# Minibinder mutations at the surface of probable monooxygenase component B

The target is probable monooxygenase component B from Pseudomonadota.

Target sequence: MFDPRQFRNALGHFATGVAIVTTKDSQGGAIGLTINSFASVSLEPPLVLWSLARNAWSVAAFEAAEFFAIHVLAEDQQDLSNRFARASEDKFANVKTSAGLGGVPLLTGCPAVFQCSTERHYDGGDHIIIVGRVESFHTEERPPLLFHRGRYLATPEGCAA

Starting binder: SKPLYNLNKFVERQVIRFLEKFVEENPDATEEELIEAGRKHLESIRNTPEYKALYAKLSPEDKAKVDKIFEQKRLNIEYVAQQEFGPPIDSV

A model of the two together, with the target as the first chain:
């Protein structure tokens, strides 16, 4: 058996972007969490995936969700990332949102937003693998927020080929 | 149901408030101490008048689901501890 902290640290050598996934719960309450597990799956049909810890507060909401939105974060959105990474009774307080597909709350200012319908769930051990069909997307030219070995990073400036 | 949803949200809010305060007041606490304190607080919620009032509004069918709600909150406490003592994000 691997030491879980050592294994998580090894996994962290793979640099990722950072995303926030949003949905609505059964009573219309806004739900959101920060992830680094976003990946592309398919161009036709247009599919993406992410994984959700089975012990997360939001598990029931995402298991039941027909729609969700994935927001790729910009380098200057670290505070937003931290806000949605931690448990809080009012994550969305004073956060500007608009209504997306199915009334899902959308965050503003993100380099990419993917509005998804839930395609399928797969068992991923202590996580649920969630596949979304991308119904629409929007992009802006902004440098991305990166995550590597437990730390936020930005892209280097002026890097030449 | 709405009564079950309201009970779930009440318990969730009470646990989150407790854990935030515990971390603030106990900066040297270990991961195990946080989990133990959170779970002890969770069980104490059953004895509060506010909880009892919400529980009384449940149908018999929904009352049968309460143990699963509390079990999920015990897992949620573990999730909070993992985030507090690990990297700033860890939903891998």
């Amino acid at each position: 058996m691997f030491d879980p902290r050592q294994f998580r640290n090894a996994l962290g050598h793979f640099a990722t972007g950072v995303a926030i996934v949003t949905t609505k719960d059964s009573q219309g309450g806004a739900i959101g969490l920060t992830i680094n597990s976003f990946a592309s799956v398919s161009l036709e049909p247009p599919l993406v995936l992410w994984s959700l810890a089975r012990n997360a507060w939001s598990v029931a909401a995402f298991e039941a969700a027909e729609f969700f939105a994935i927001h790729v974060l910009a380098e200057d959105q670290q505070d937003l990332s931290n806000r949605f990474a931690r448990a809080s009774e009012d994550k969305f307080a004073n956060v500007k949102t608009s209504a997306g597909l199915g009334g899902v709350p959308l965050l503003t200012g993100c380099p990419a937003v993917f509005q998804c319908s839930t395609e399928r769930h797969y068992d991923g051990g202590d996580h649920i693998i969630i596949v979304g069909r991308v119904e629409s997307f929007h992009t802006e030219e902004r440098p991305p927020l990166l995550f590597h070995r437990g730390r936020y990073l930005a892209t280097p400036e002026g890097c030449a080929a | 149901s709405k009564p079950l949803y309201n009970l779930n949200k009440f318990v969730e809010r009470q646990v989150i408030r407790f854990l935030e305060k515990f971390v603030e007041e106990n900066p040297d606490a270990t991961e195990e101490e946080l989990i133990e304190a959170g779970r002890k607080h969770l069980e104490s919620i059953r004895n509060t008048p506010e909880y009892k009032a919400l529980y009384a509004k449940l149908s018999p069918e929904d009352k049968a689901k309460v143990d699963k709600i509390f079990e999920q909150k015990r897992l949620n406490i573990e999730y909070v501890a993992q985030q507090e003592f690990g990297p700033p994000i860890d939903s891998v």

All structures and binding changes here are computed predictions, with no measurement to confirm them.

## Binder helices 1 and 4

What Q72→R does to predicted binding is leave it about as is. In helix 4, Q72 hydrogen-bonds to the backbone of target R54, while arginine finds no steady partner. That bond seems dispensable, and the starting design remains the parent sequence.

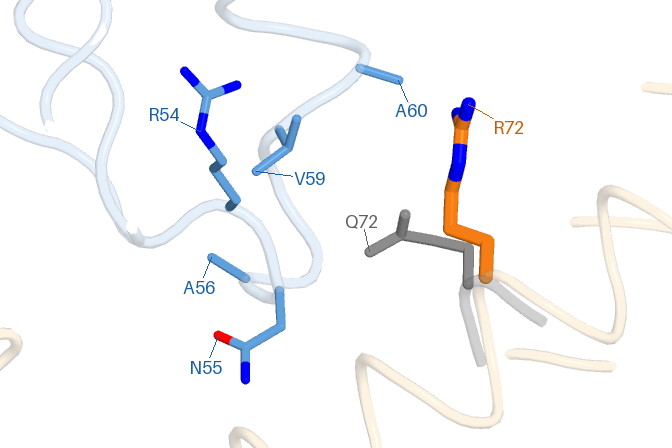
Q72→R near target R54, N55 and A56, with the old side chain gray, the new one orange and target residues blue. Only one of the repeated predictions is pictured each time, with dashes for its possible hydrogen bonds; only those that persist from model to model count as bonds in the text.

With the parent sequence as the baseline, R17→Q plus Q72→S sharply lowers predicted affinity. Helix 1's R17 forms a salt bridge with target E89, which neutral glutamine cannot reproduce. That is a plausible cause, but this variant cannot be placed reliably on the target, so its contacts are unknown.

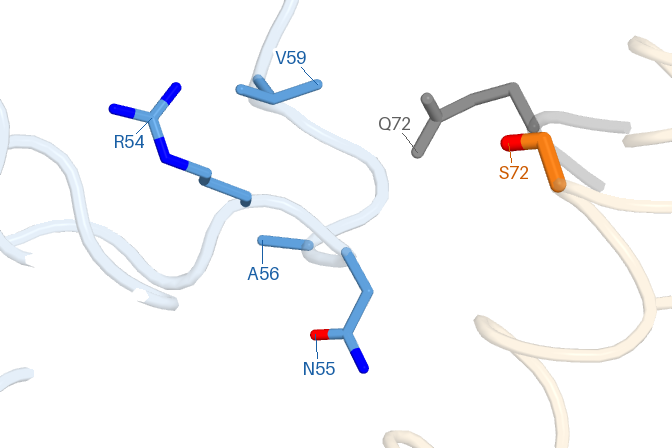
Q72→S near target R54, N55 and A56.

The modelled grip of the I16→F variant loosens. I16, in helix 1, rests against target W57, A87 and S88. Phenylalanine keeps these and reaches E89, but binder P88 loses target Y152. The bulkier ring may shift the binder's seating.

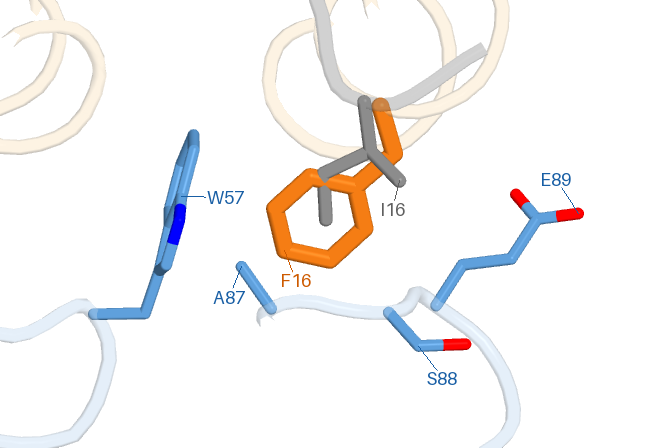
I16→F beside target W57, A87, S88 and E89.

E20→L with Q72→R leaves the design a stronger predicted binder, and both mutations enter the parent sequence. Position 20, in helix 1, only grazes target A87 and S88 before and after, and this time R72 keeps the bond to R54. Since Q72→R alone changed little, leucine probably contributes, perhaps by removing a negative charge near target E89.

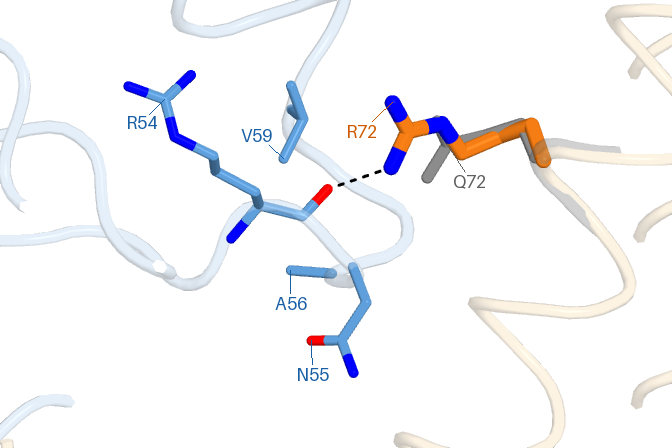
Q72→R near target R54, N55, A56 and V59.

What N8→D and E84→R together do to modelled binding is strengthen it, and both are carried forward. Neither new residue, in helices 1 and 4 respectively, steadily contacts the target, and E84's salt bridge to target R86 disappears. In the binder's tail, D90 gains a backbone-to-backbone hydrogen bond with target T34, while P88 and I89 lose target Y152 and V18. The tail may settle more favorably, but neither mutation can be credited alone.

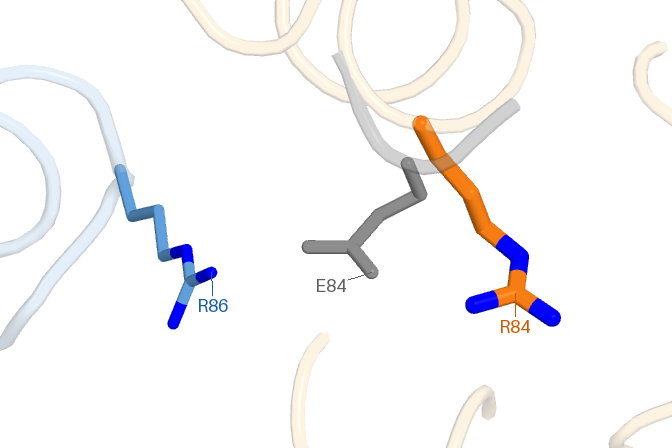
E84→R near target R86.

Relative to the new parent sequence, I16→L with L75→Q greatly lowers computed affinity. L16 retains target W57 and A87 but loses S88. Q75, in helix 4, still lies against target N55, while binder Y79 parts from W57. Isoleucine's branching may matter, although the more polar Q75 could share the blame.

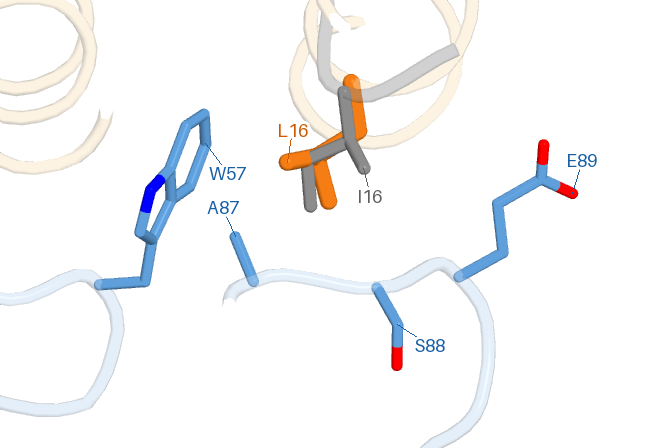
I16→L beside target W57, A87, S88 and E89.

## The binder's ends and the target's N55 loop

The predicted hold of the K2→E, D90→M variant loosens. Position 2 only brushes target Q27 either way. D90 packs against target L33 and hydrogen-bonds to H127 and the backbones of T34 and A53, whereas methionine merely skims R8 and N36. Losing this polar anchor is the likelier cause.

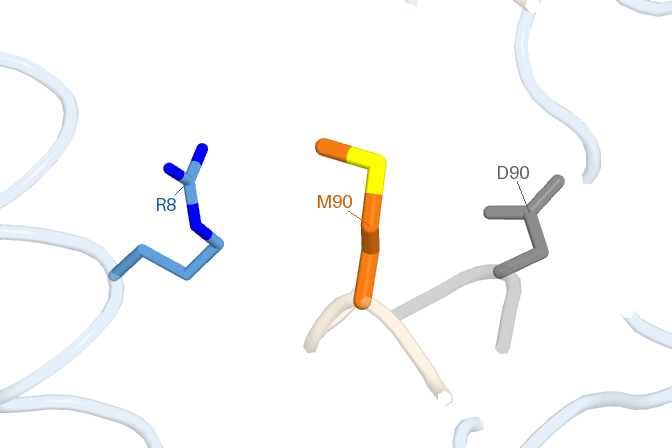
D90→M near target R8, with the old binder overlaid on the new pose.

Y79→R leaves an about equally good binder in the prediction, so the parent sequence stands. Helix 4's Y79 covers target A53, N55, A56 and W57. Arginine packs against just N55 and A56 but hydrogen-bonds to N55, and binder R72 gains a salt bridge with target E63. These gains may offset the reduced packing and D90's lost bonds to T34 and H127.

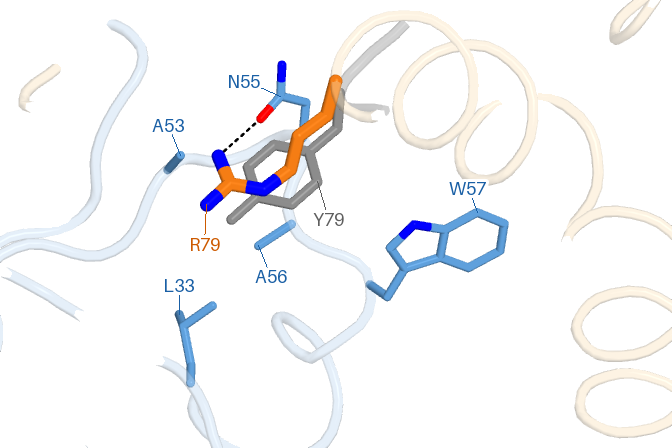
Y79→R among target L33, A53, N55, A56 and W57.

What Y5→T with R13→H does to predicted binding is weaken it severely. Early in helix 1, Y5 hydrogen-bonds to target D25 and packs against D25 and Q27; the shorter threonine keeps only Q27. H13 lies against target E89, which R13 only grazed, while binder R17 and Y79 lose their packing on E89 and W57. Either mutation could be responsible.

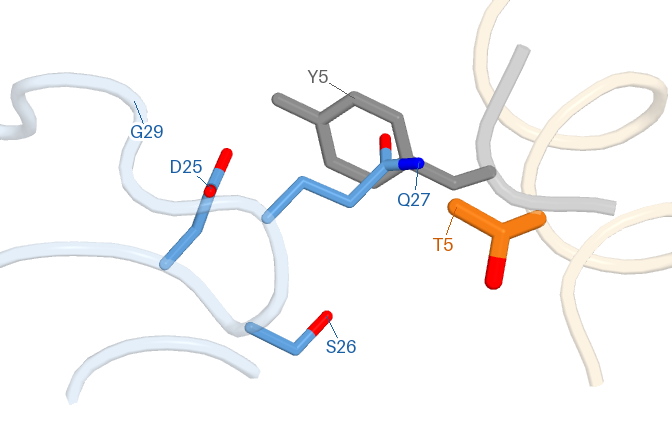
Y5→T near target D25, S26 and Q27.

Against the same baseline, Y5→F plus E78→F lowers modelled affinity steeply. F5 preserves the packing but lacks the hydroxyl that bonds to target D25. Position 78, in helix 4, stays marginal to target N55. Binder K73 and Y79 also lose W57, and D90 its bond to T34. The hydroxyl looks valuable, though F78 confounds the comparison.

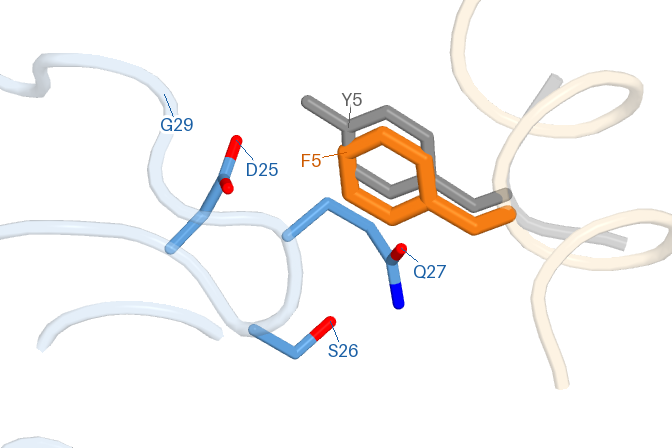
Y5→F near target D25, S26 and Q27.

The computed grip of the I16→Y variant loosens greatly. Tyrosine hydrogen-bonds to the backbones of target A87 and S88 and reaches E89, but gives up W57. The new bonds apparently cannot repay the lost nonpolar contact. Phenylalanine kept W57 and still fared worse than isoleucine, so shape probably matters too.

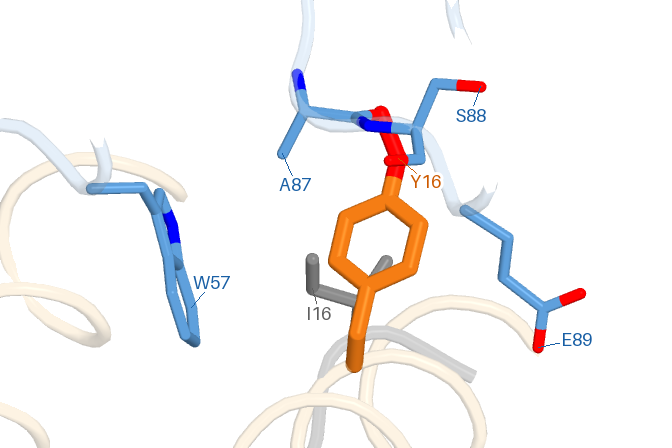
I16→Y beside target W57, A87, S88 and E89.

Y5→N with V92→I leaves a much weaker predicted binder. N5 keeps target Q27 but bonds to S26 instead of D25. At the tail's tip, V92 rests on target H127, whereas isoleucine only skims L11, N36 and S51. Binder Y79 again loses W57. Every Y5 replacement drops the D25 bond, which suggests that it matters, though each comes with a second mutation.

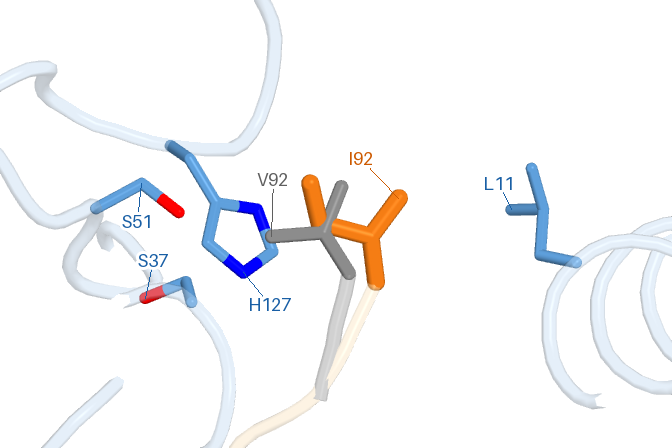
V92→I near target L11, S37, S51 and H127.

## Around target W57, A87 and H127

What R17→Y and Y79→W do to modelled binding is weaken it greatly. Y17 still touches target E89 but cannot form the salt bridge. W79 trades target A53 for L33, and in the tail I89 loses target A85 and D90 its bond to T34. The missing charge is a suspect, as with R17→Q, but tryptophan's bulk may also disturb the tail.

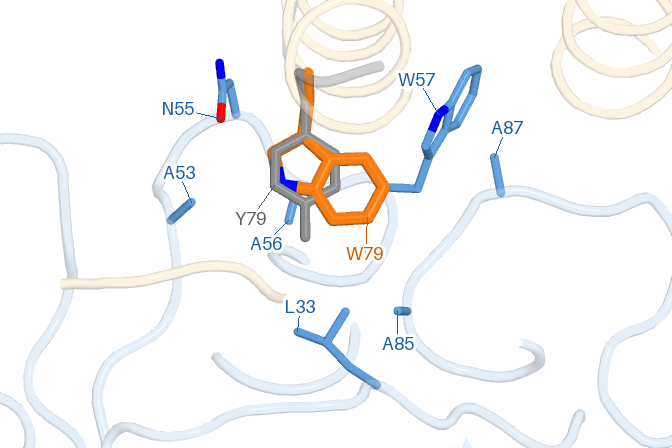
Y79→W among target L33, A53, N55, A56 and W57.

Compared with the parent sequence, V80→F raises predicted affinity and is kept. In helix 4, V80 touches target W57, whereas phenylalanine lies against A87. Binder L19 now meets W57, and K73 leaves it. The larger ring plausibly improves nonpolar packing between the helices and the target.

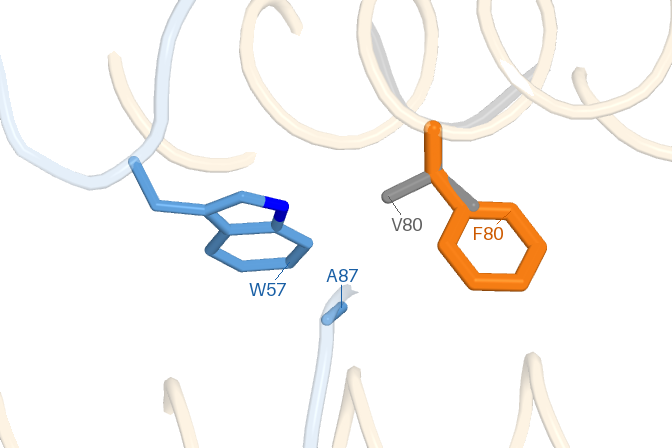
V80→F beside target W57 and A87.

The predicted grip of the F85→Y, V92→S variant neither tightens nor loosens appreciably, and it is not adopted. Helix 4's F85 grazes target R5, while tyrosine makes no lasting contact. V92 touches the target only lightly in this parent sequence; S92 hydrogen-bonds to target S51 and H127. Binder I89 exchanges target A85 for V18, I35 and Y152, while D90 loses L33 and its T34 bond, so the changes may cancel.

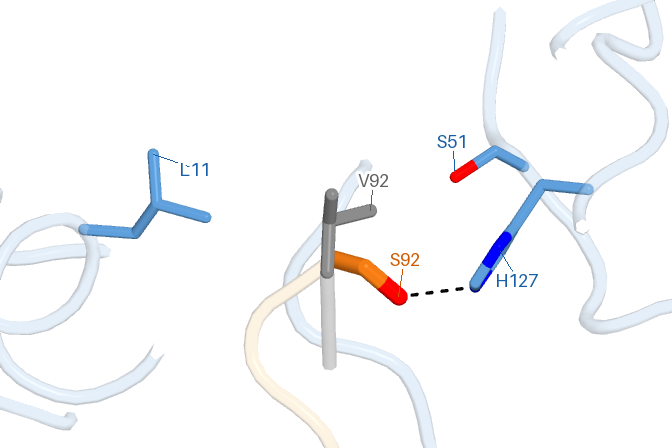
V92→S near target L11, S51 and H127.

## The whole interface

The best design carries N8→D, E20→L, Q72→R, V80→F and E84→R. It is predicted to bind far better than the starting design, with a confidently modelled interface.

Final binder: SKPLYNLDKFVERQVIRFLLKFVEENPDATEEELIEAGRKHLESIRNTPEYKALYAKLSPEDKAKVDKIFERKRLNIEYFAQQRFGPPIDSV

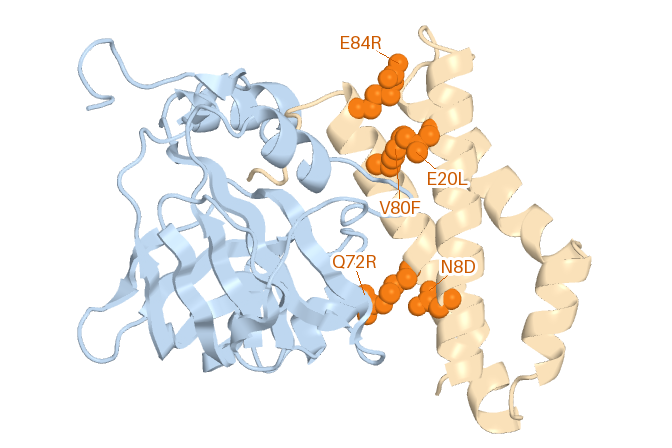
The final complex, with the target pale blue, the binder pale orange and side chains that differ from the start as orange spheres.

The predictions favor surrounding target W57 with binder E12, I16, L19, N76 and Y79, with N76 also bonding to the backbones of target N55 and A56. Position 16 does best as isoleucine, compact and nonpolar, and position 80 prefers phenylalanine to valine, resting against target A87. Position 79 accepts tyrosine or arginine.

The favored polar anchors, inferred from paired mutations, are Y5's hydroxyl for target D25, R17's positive charge for target E89, and D90's small acidic side chain near target A53 and H127. The tail's nonpolar P87, P88 and I89 cover target F147.

The predictions argue against aromatic rings at position 16 and, less certainly, against replacing Y5, R17 or D90. They also caution against judging a mutation by its new hydrogen bonds, which can accompany unchanged or much weaker computed binding.